Designing a nanobody against very short patch repair endonuclease

How can a binder grip a surface where greasy side chains lie among flexible, positively charged ones? This site on bacterial very short patch repair endonuclease poses that problem: covering nonpolar surface pays, but burying an unpaired charge costs. Every structure and binding outcome here is computed, with nothing measured.

Target: MTDIVDQQTRSRMMSGIRGKNTRPEVVLRQALHARGFRFRLHSANVHGRPDLVLARYHAVIFVHGCFWHRHEGCRYATIPSTRPEFWQAKFEANVARDRAVHRAVMASGWRVATVWECALRKRPEMEITVERLGEWLRSDTTEIELGSAG

Starting nanobody: ELQLVESGGGLVQAGGSLTVSCAASGFTFGFLPVGWSRQAPGKERELVAAINSDGIIEYADTVKGRFTISRDNAKNTLYLQMNSLKPEDTAMYYCAALMPVYVDDELGDRLYWGQGTQVTVSG

Predicted structure:
């Protein structure tokens, strides 16, 4: 399956990643593209540089890692056991920034989807999430939040 | 079906230049982690250049300053521009992409390789 050369190659290719183009982001993009949707990535023309901008649908999509963006009630939003004050401050800053960005993007007239990483971790859940997201994109509803129910 | 197809290899004189390319089908490179590895006869495959998902580029020390990796998402193609070629650059050059895939319905990744394109540097 994986040999030492593949492991070394994978490690080098993943080096320095800072939270853009994560596995969930890429999976979502590929699934939407396969269904005929077209989009721009991380566009500077929209406040907060949403992960996807679908101008045809007047919509943006944010893909949030559950740990980093503090998905409430989610098993993947764990709390590190060391340096609690450091992590608390970092999480509070992230949540505050996410809320401010969400408000600004909606105030500019964009429809907003938030897709949590947990909704994309399992293939059956990803398939449902992408189906619901496609239906939402073709609708007039202004926002949707997609996460795992379990 | 995901495929990576390299092309552009050939015979070139030492000191010369060559560009190899890798076309992807069945998926979009996008900002996937991608790279080039090479394997000389009797040696292990080694990573030559990579672009990670944040767009950060890394080169093997042996090619720094001489090789340039780039990606054209509109053409769904990865490139490696090789300048100041040396006989020790002679190798089969392989394109690589790290693709998110579901393994047992759990999100992970898989490293995909092309079939390779031969670069031979003479003299």
């Amino acid at each position: 399956m994986t040999d030492i050369v593949d492991q070394q190659t994978r490690s080098r290719m993943m080096s320095g990643i800072r939270g853009k183009n994560t596995r969930p982001e890429v999976v979502l993009r590929q699934a939407l593209h396969a269904r005929g949707f077209r989009f721009r990535l991380h566009s500077a023309n929209v406040h907060g540089r949403p992960d996807l901008v679908l101008a045809r649908y007047h919509a943006v999509i944010f893909v949030h890692g559950c740990f980093w963006h503090r998905h409430e009630g989610c098993r993947y939003a764990t709390i590190p056991s060391t340096r609690p004050e450091f992590w608390q401050a970092k999480f509070e800053a992230n949540v505050a920034r996410d809320r401010a960005v969400h408000r600004a993007v909606m105030a500019s007239g964009w429809r907003v989807a938030t897709v949590w990483e947990c909704a994309l971790r399992k293939r059956p859940e990803m398939e449902i999430t992408v189906e619901r997201l496609g239906e939402w994109l073709r609708s007039d509803t202004t926002e949707i939040e997609l996460g795992s129910a379990g | 079906e995901l495929q990576l197809v390299e092309s552009g290899g050939g015979l070139v004189q030492a000191g010369g230049s060559l560009t190899v390319s890798c076309a992807a089908s069945g998926f979009t490179f996008g900002f996937l982690p991608v790279g080039w590895s090479r394997q000389a006869p009797g040696k292990e495959r080694e990573l030559v250049a990579a672009i990670n998902s944040d767009g950060i580029i890394e080169y093997a020390d042996t090619v720094k300053g001489r090789f340039t990796i780039s990606r054209d998402n509109a053409k769904n193609t990865l490139y490696l521009q090789m300048n100041s070629l040396k006989p020790e650059d002679t190798a089969m050059y392989y394109c690589a992409a790290l693709m998110p895939v579901y393994v047992d319905d759990e999100l992970g990744d898989r490293l995909y390789w092309g079939q390779g394109t031969q670069v031979t540097v003479s003299g």

Numbering is sequential along each chain, with no antibody convention. Each candidate modifies the reference, the best design so far, and its replacements carry forward only if it becomes the reference.

1. Problem: How is binding affected by Ser53→Phe + Ala97→Gly + Asp105→Pro? Solution: Negatively, in prediction. In the reference, Ser53 rests against target Ile17 and Asn21, and Asp105 pairs with target Arg123. The candidate cannot be placed reliably, so its contacts offer no explanation.

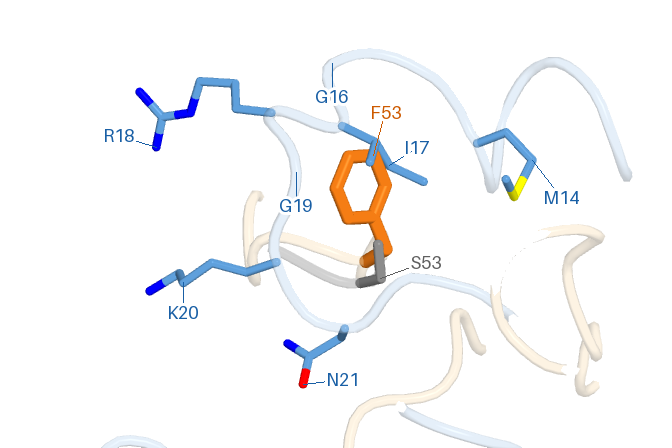
Ser53→Phe overlaid on the earlier pose near target Ile17 and Asn21, with the old side chain gray, the new orange and target residues blue. These views use one predicted model apiece and draw its polar contacts as dashes; some don't hold up in repeat predictions, and the text doesn't count them.

2. Problem: Keep, cut or indifferent on Ala97→Ile + Glu106→Tyr? Solution: Cut; predicted binding worsens greatly. No dependable pose emerges. Tyrosine cannot reproduce the salt bridges from Glu106 to target Arg121 and Lys122, though added bulk at binder position 97 may also matter.

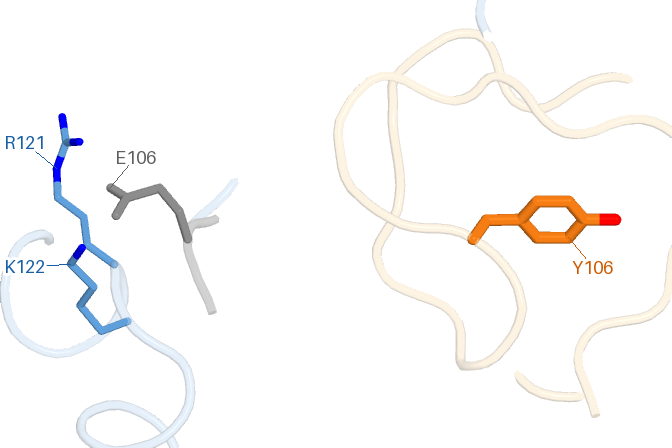
Glu106→Tyr overlaid on the earlier pose beside target Arg121 and Lys122.

3. Problem: Is Phe31→Tyr + Asp109→Glu harmful or helpful? Solution: Helpful, as modelled, and this becomes the reference. The pose shifts. In CDR1, Tyr31 leaves target Asn21, keeps Leu41 and gains Arg29, His33 and Phe39. In CDR3, the longer Glu109 trades salt bridges with target Arg10 and Arg23 for pairing with Arg18. Either replacement could be responsible.

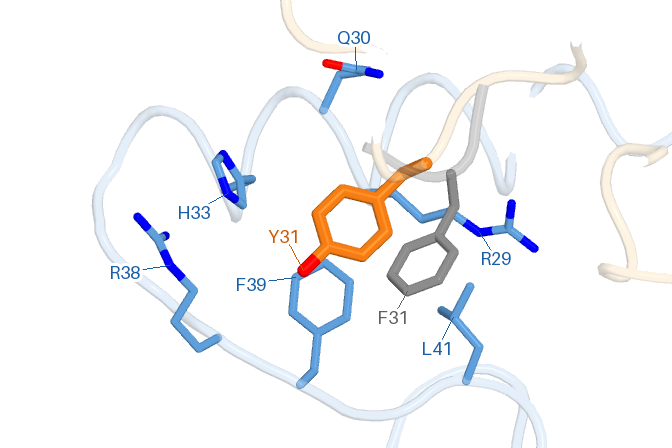
Phe31→Tyr near target Arg29, His33, Phe39 and Leu41, with the old binder overlaid on the new pose.

4. Problem: How does Tyr102→Trp + Leu111→Asp affect binding? Solution: Hardly at all, by prediction, so the reference stands. Trp102 loses the hydrogen bond to target Leu120's backbone but still covers target Val27 and Met126. Asp111 touches target Met14, as leucine does.

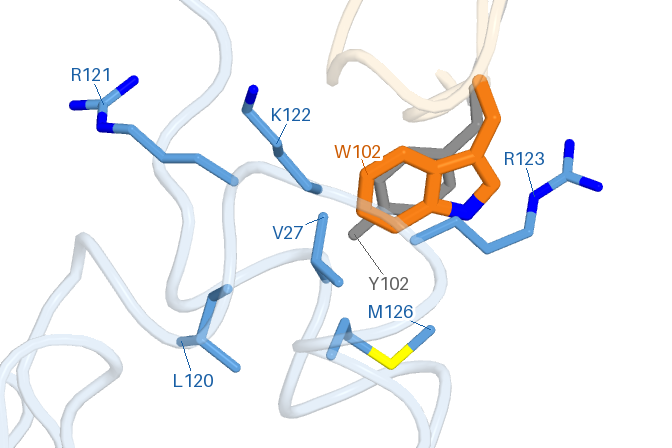
Tyr102→Trp among target Val27, Lys122, Arg123 and Met126.

5. Problem: What is the call on Pro100→Val + Tyr102→Phe + Gly108→Glu? Solution: Keep; predicted binding improves, giving a new reference. Val100 retains target Val26 and Val27, adds Arg23 and makes a backbone hydrogen bond to target Gln30, plausibly using the amide hydrogen that proline lacks. Phe102 preserves the ring's packing without the bond to target Leu120, while Glu108 has no lasting partner. Their contributions cannot be separated.

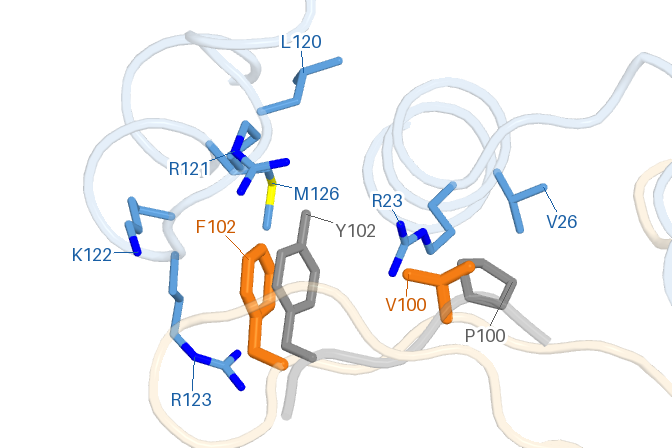
Tyr102→Phe + Pro100→Val near target Arg23, Val26, Arg123 and Met126.

6. Problem: Does Phe27→Trp + Phe102→Trp harm or help? Solution: It harms predicted binding greatly. Binder residue 27 loses target Gln30 and His33, and Trp102 exchanges target Val27 for Arg121. Since candidate 4 tolerates Trp102, suspicion leans toward Trp27.

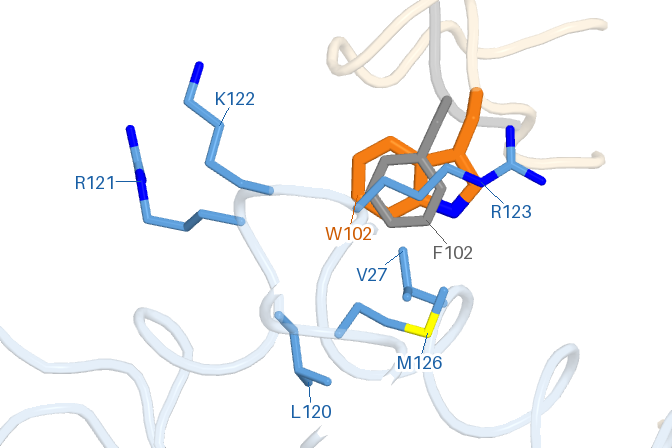
Phe102→Trp near target Val27, Arg121 and Met126.

7. Problem: How is binding affected by Pro33→Leu + Val100→Pro + Leu111→Asp? Solution: Very negatively, as computed. In a shifted pose, Leu33 reaches target Met14 and Arg18, while Asp111 leaves target Met14 for Arg10 and Ser11. Pro100 gives up target Arg23 and the bond to Gln30, a plausible part of the cost.

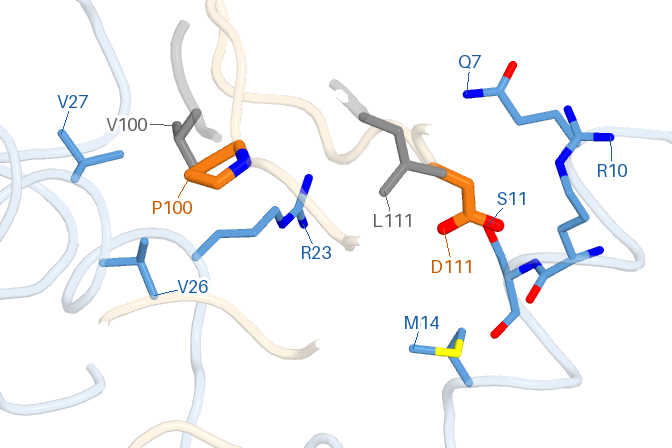
Val100→Pro + Leu111→Asp with target Arg10, Ser11, Val26 and Val27.

8. Problem: Keep, cut or indifferent on Val100→Ser + Leu107→Gln + Leu111→Ile? Solution: Cut; expected binding falls sharply. Ser100 still bonds to target Gln30 but loses valine's packing, and Gln107 loses target Arg23 and Pro24. Ile111 keeps target Met14. The polar replacements probably cover the nonpolar patch around target Val27 poorly.

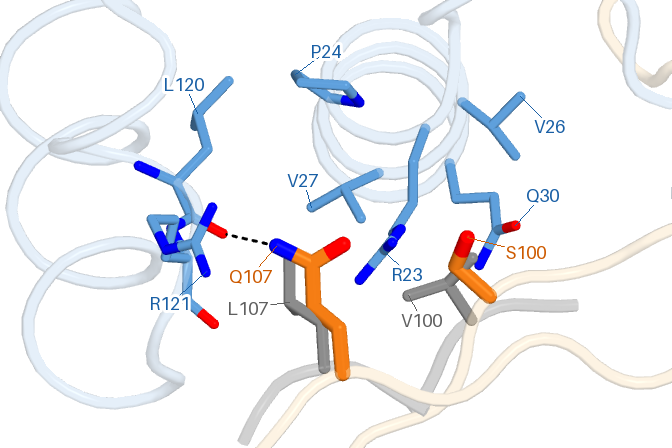
Leu107→Gln + Val100→Ser around target Arg23, Pro24, Val27 and Gln30.

9. Problem: Is Tyr31→Phe + Val100→Ala + Phe102→Tyr harmful or helpful? Solution: Very harmful, in prediction. Lacking a hydroxyl, Phe31 drops the bond to target Phe39's backbone, and Ala100 loses target Val27 and Gln30. Tyr102 regains the bond to target Leu120, apparently without compensating.

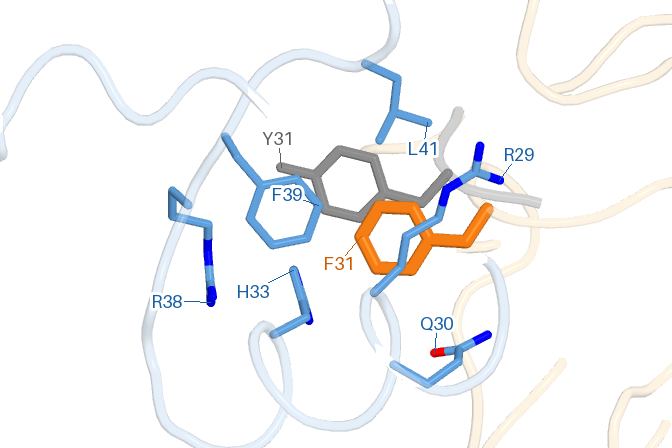
Tyr31→Phe beside target His33, Phe39 and Leu41.

10. Problem: How does binding respond to Asn52→Tyr + Leu98→Asn + Leu107→Gln? Solution: It is predicted to weaken greatly. The reference's Asn52 only grazes the target, whereas Leu98 covers target Met14 and Arg18, and Leu107 covers target Pro24 and Val27. Losing that nonpolar packing may matter, but no trustworthy pose shows the cause.

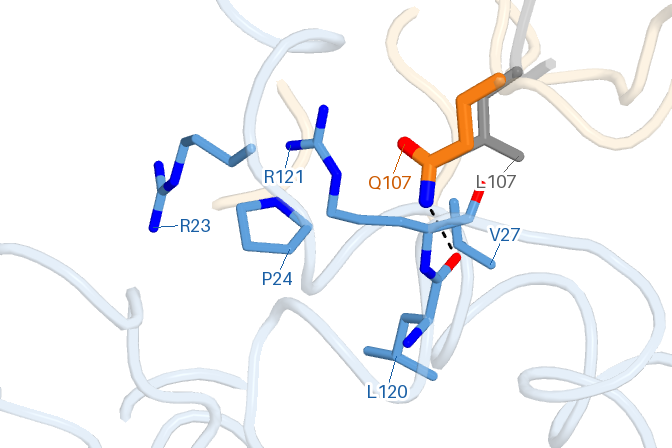
Leu107→Gln with target Arg23, Pro24, Val27 and Arg121.

11. Problem: What is the call on Tyr31→Phe + Ile56→Leu + Leu107→Trp? Solution: Cut; modelled binding worsens. Phe31 again lacks the bond to target Phe39, and binder position 56 has no stable contact either way. Trp107 keeps leucine's neighbours and adds target Leu120, but loses the backbone hydrogen bond to target Arg23. Either missing bond could contribute.

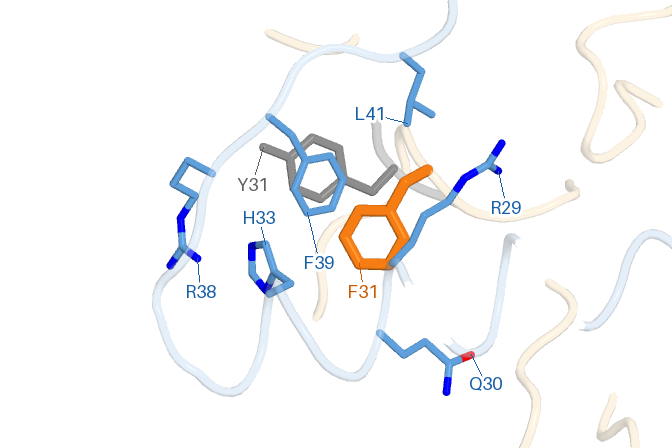
Tyr31→Phe near target Arg29, Gln30, His33 and Phe39.

12. Problem: Does Tyr31→Leu + Phe102→Asp harm or help? Solution: It harms, by prediction. Leu31 preserves the packing but not the bond to target Phe39. Asp102 gains a salt bridge with target Arg123 while abandoning Val27, Lys122 and Met126, suggesting that a charge pair may not repay a ring's broad coverage.

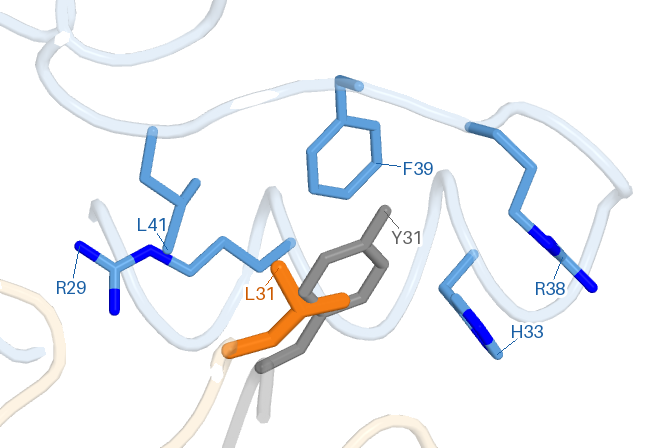
Tyr31→Leu beside target His33, Phe39 and Leu41.

13. Problem: How is binding affected by Ile56→Leu + Leu107→Tyr? Solution: Very negatively, as modelled. Tyr107 gains target Leu120 but loses Pro24 and the backbone bond to Arg23. Because binder position 56 remains unengaged, a poorly fitting ring at 107 is the likelier cause.

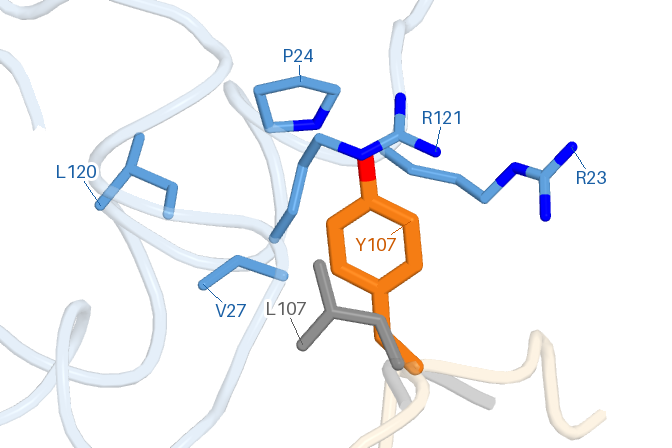
Leu107→Tyr among target Arg23, Pro24, Val27 and Leu120.

14. Problem: Keep, cut or indifferent on Gly26→Thr + Ser53→Gln + Met99→Thr? Solution: Cut; predicted binding worsens greatly. Gln53 gains a backbone bond to target Arg29, but the shorter Thr99 only brushes target Gln30, where methionine packs. Thr26 makes no lasting contact, and nearby binder Thr28 loses its bond to target His33. No single cause is isolated.

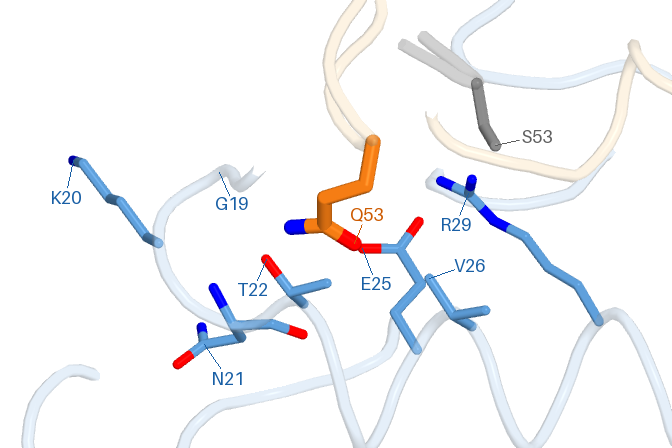
Ser53→Gln near target Asn21 and Arg29, with the old binder overlaid on the new pose.

15. Problem: Is Pro33→Leu + Leu111→Asn harmful or helpful? Solution: Helpful, as computed, and this becomes the reference. As the pose shifts, Leu33 keeps target Ile17 and trades Asn21 for Met14. Asn111 leaves that methionine and hydrogen-bonds to the backbone of target Thr2, Asp3 and Ile4, work suited to an amide. Leu33 also appears in candidate 7, so any benefit from it seems to depend on its company.

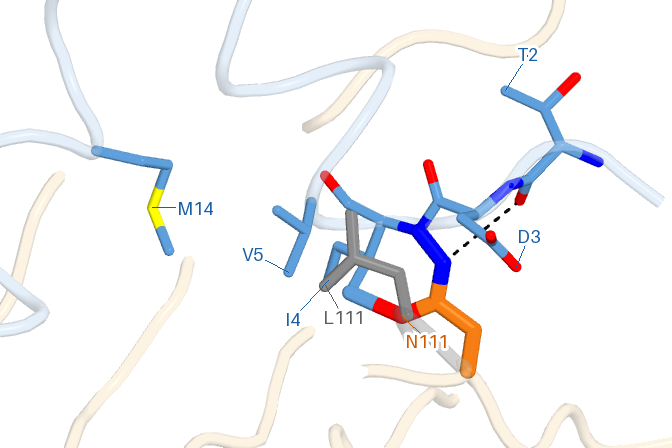
Leu111→Asn with target Thr2, Asp3, Ile4 and Met14.

16. Problem: How does Glu58→Tyr + Tyr59→Phe affect binding? Solution: It barely does, in prediction, and the reference stands. Tyr58 keeps target Ile17 but loses Met13, while binder position 59 gives up only a glancing touch. These contacts appear peripheral.

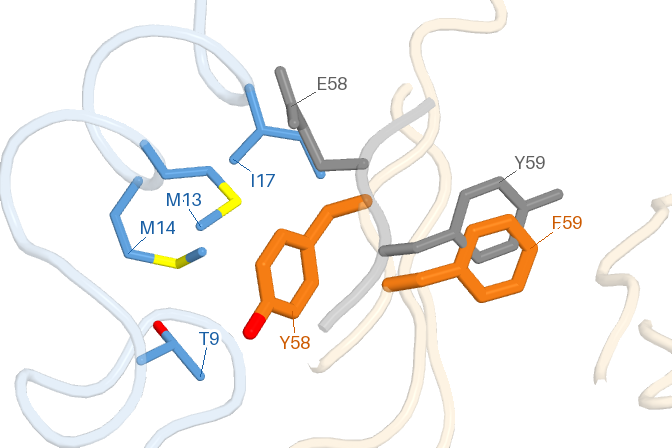
Glu58→Tyr + Tyr59→Phe near target Met13 and Ile17.

17. Problem: What is the call on Asp54→Gly + Ile57→Thr + Glu109→Leu? Solution: Cut; expected binding drops steeply. Gly54 loses aspartate's hydrogen bonds to target Asn21 and His42. Leu109 lies against target Arg10, Met14 and Arg23 but cannot form glutamate's salt bridges to Arg18 and Arg23. Binder position 57 stays unengaged, so the lost polar pairings probably explain the drop.

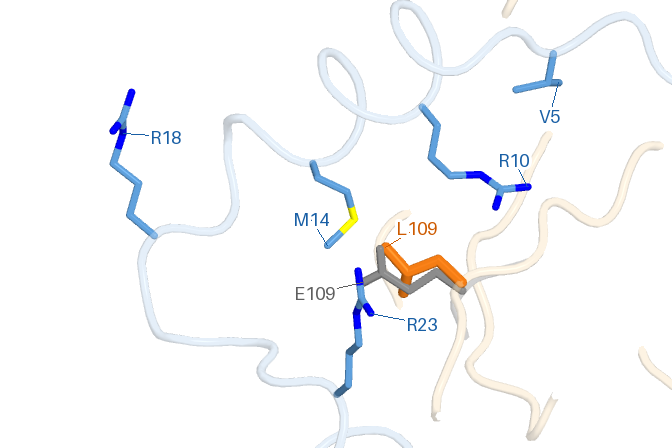
Glu109→Leu among target Arg10, Met14, Arg18 and Arg23.

18. Problem: Is Tyr31→Phe + Leu107→Trp harmful or helpful? Solution: Very harmful, as modelled. Trp107 spreads onto target Glu117 and Leu120 but loses its backbone bond to target Arg23, and Phe31 loses the bond to target Phe39. As in candidate 11, extra touching seems not to offset the lost bonds.

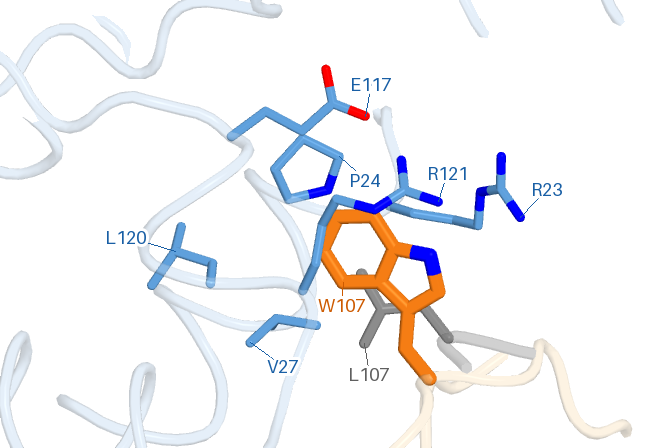
Leu107→Trp near target Arg23, Pro24, Glu117 and Leu120.

The best design is candidate 15, predicted to bind far better than the start. It carries Phe31→Tyr + Pro33→Leu + Pro100→Val + Tyr102→Phe + Gly108→Glu + Asp109→Glu + Leu111→Asn.

Final nanobody: ELQLVESGGGLVQAGGSLTVSCAASGFTFGYLLVGWSRQAPGKERELVAAINSDGIIEYADTVKGRFTISRDNAKNTLYLQMNSLKPEDTAMYYCAALMVVFVDDELEERNYWGQGTQVTVSG

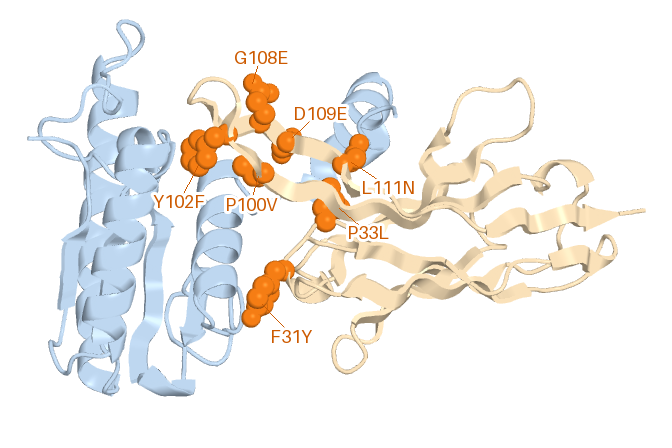
The whole final complex, with the target pale blue, the binder pale orange and side chains that differ from the start as orange spheres.

What does this target want? The predictions favor a nonpolar CDR3 cluster around target Val27: valine at binder position 100, an aromatic ring at 102 and leucine at 107. In CDR1, they favor Phe27 against target Gln30 and His33, and Tyr31, which both packs against target Phe39 and bonds to its backbone.

Around that core, they favor acidic binder residues with specific partners: Glu109 with target Arg18 and Arg23, Glu106 with target Lys122, and Asp54 with target Asn21 and His42. Binder Leu33 and Asn111 fare well together, covering target Met14 and Ile17 and holding the target's N-terminal backbone.

The predictions argue against proline or smaller side chains at binder position 100, aspartate at 102, glutamine or large rings at 107, and removing Tyr31's hydroxyl or those acids. Because every candidate combines replacements, each single-position preference remains an inference.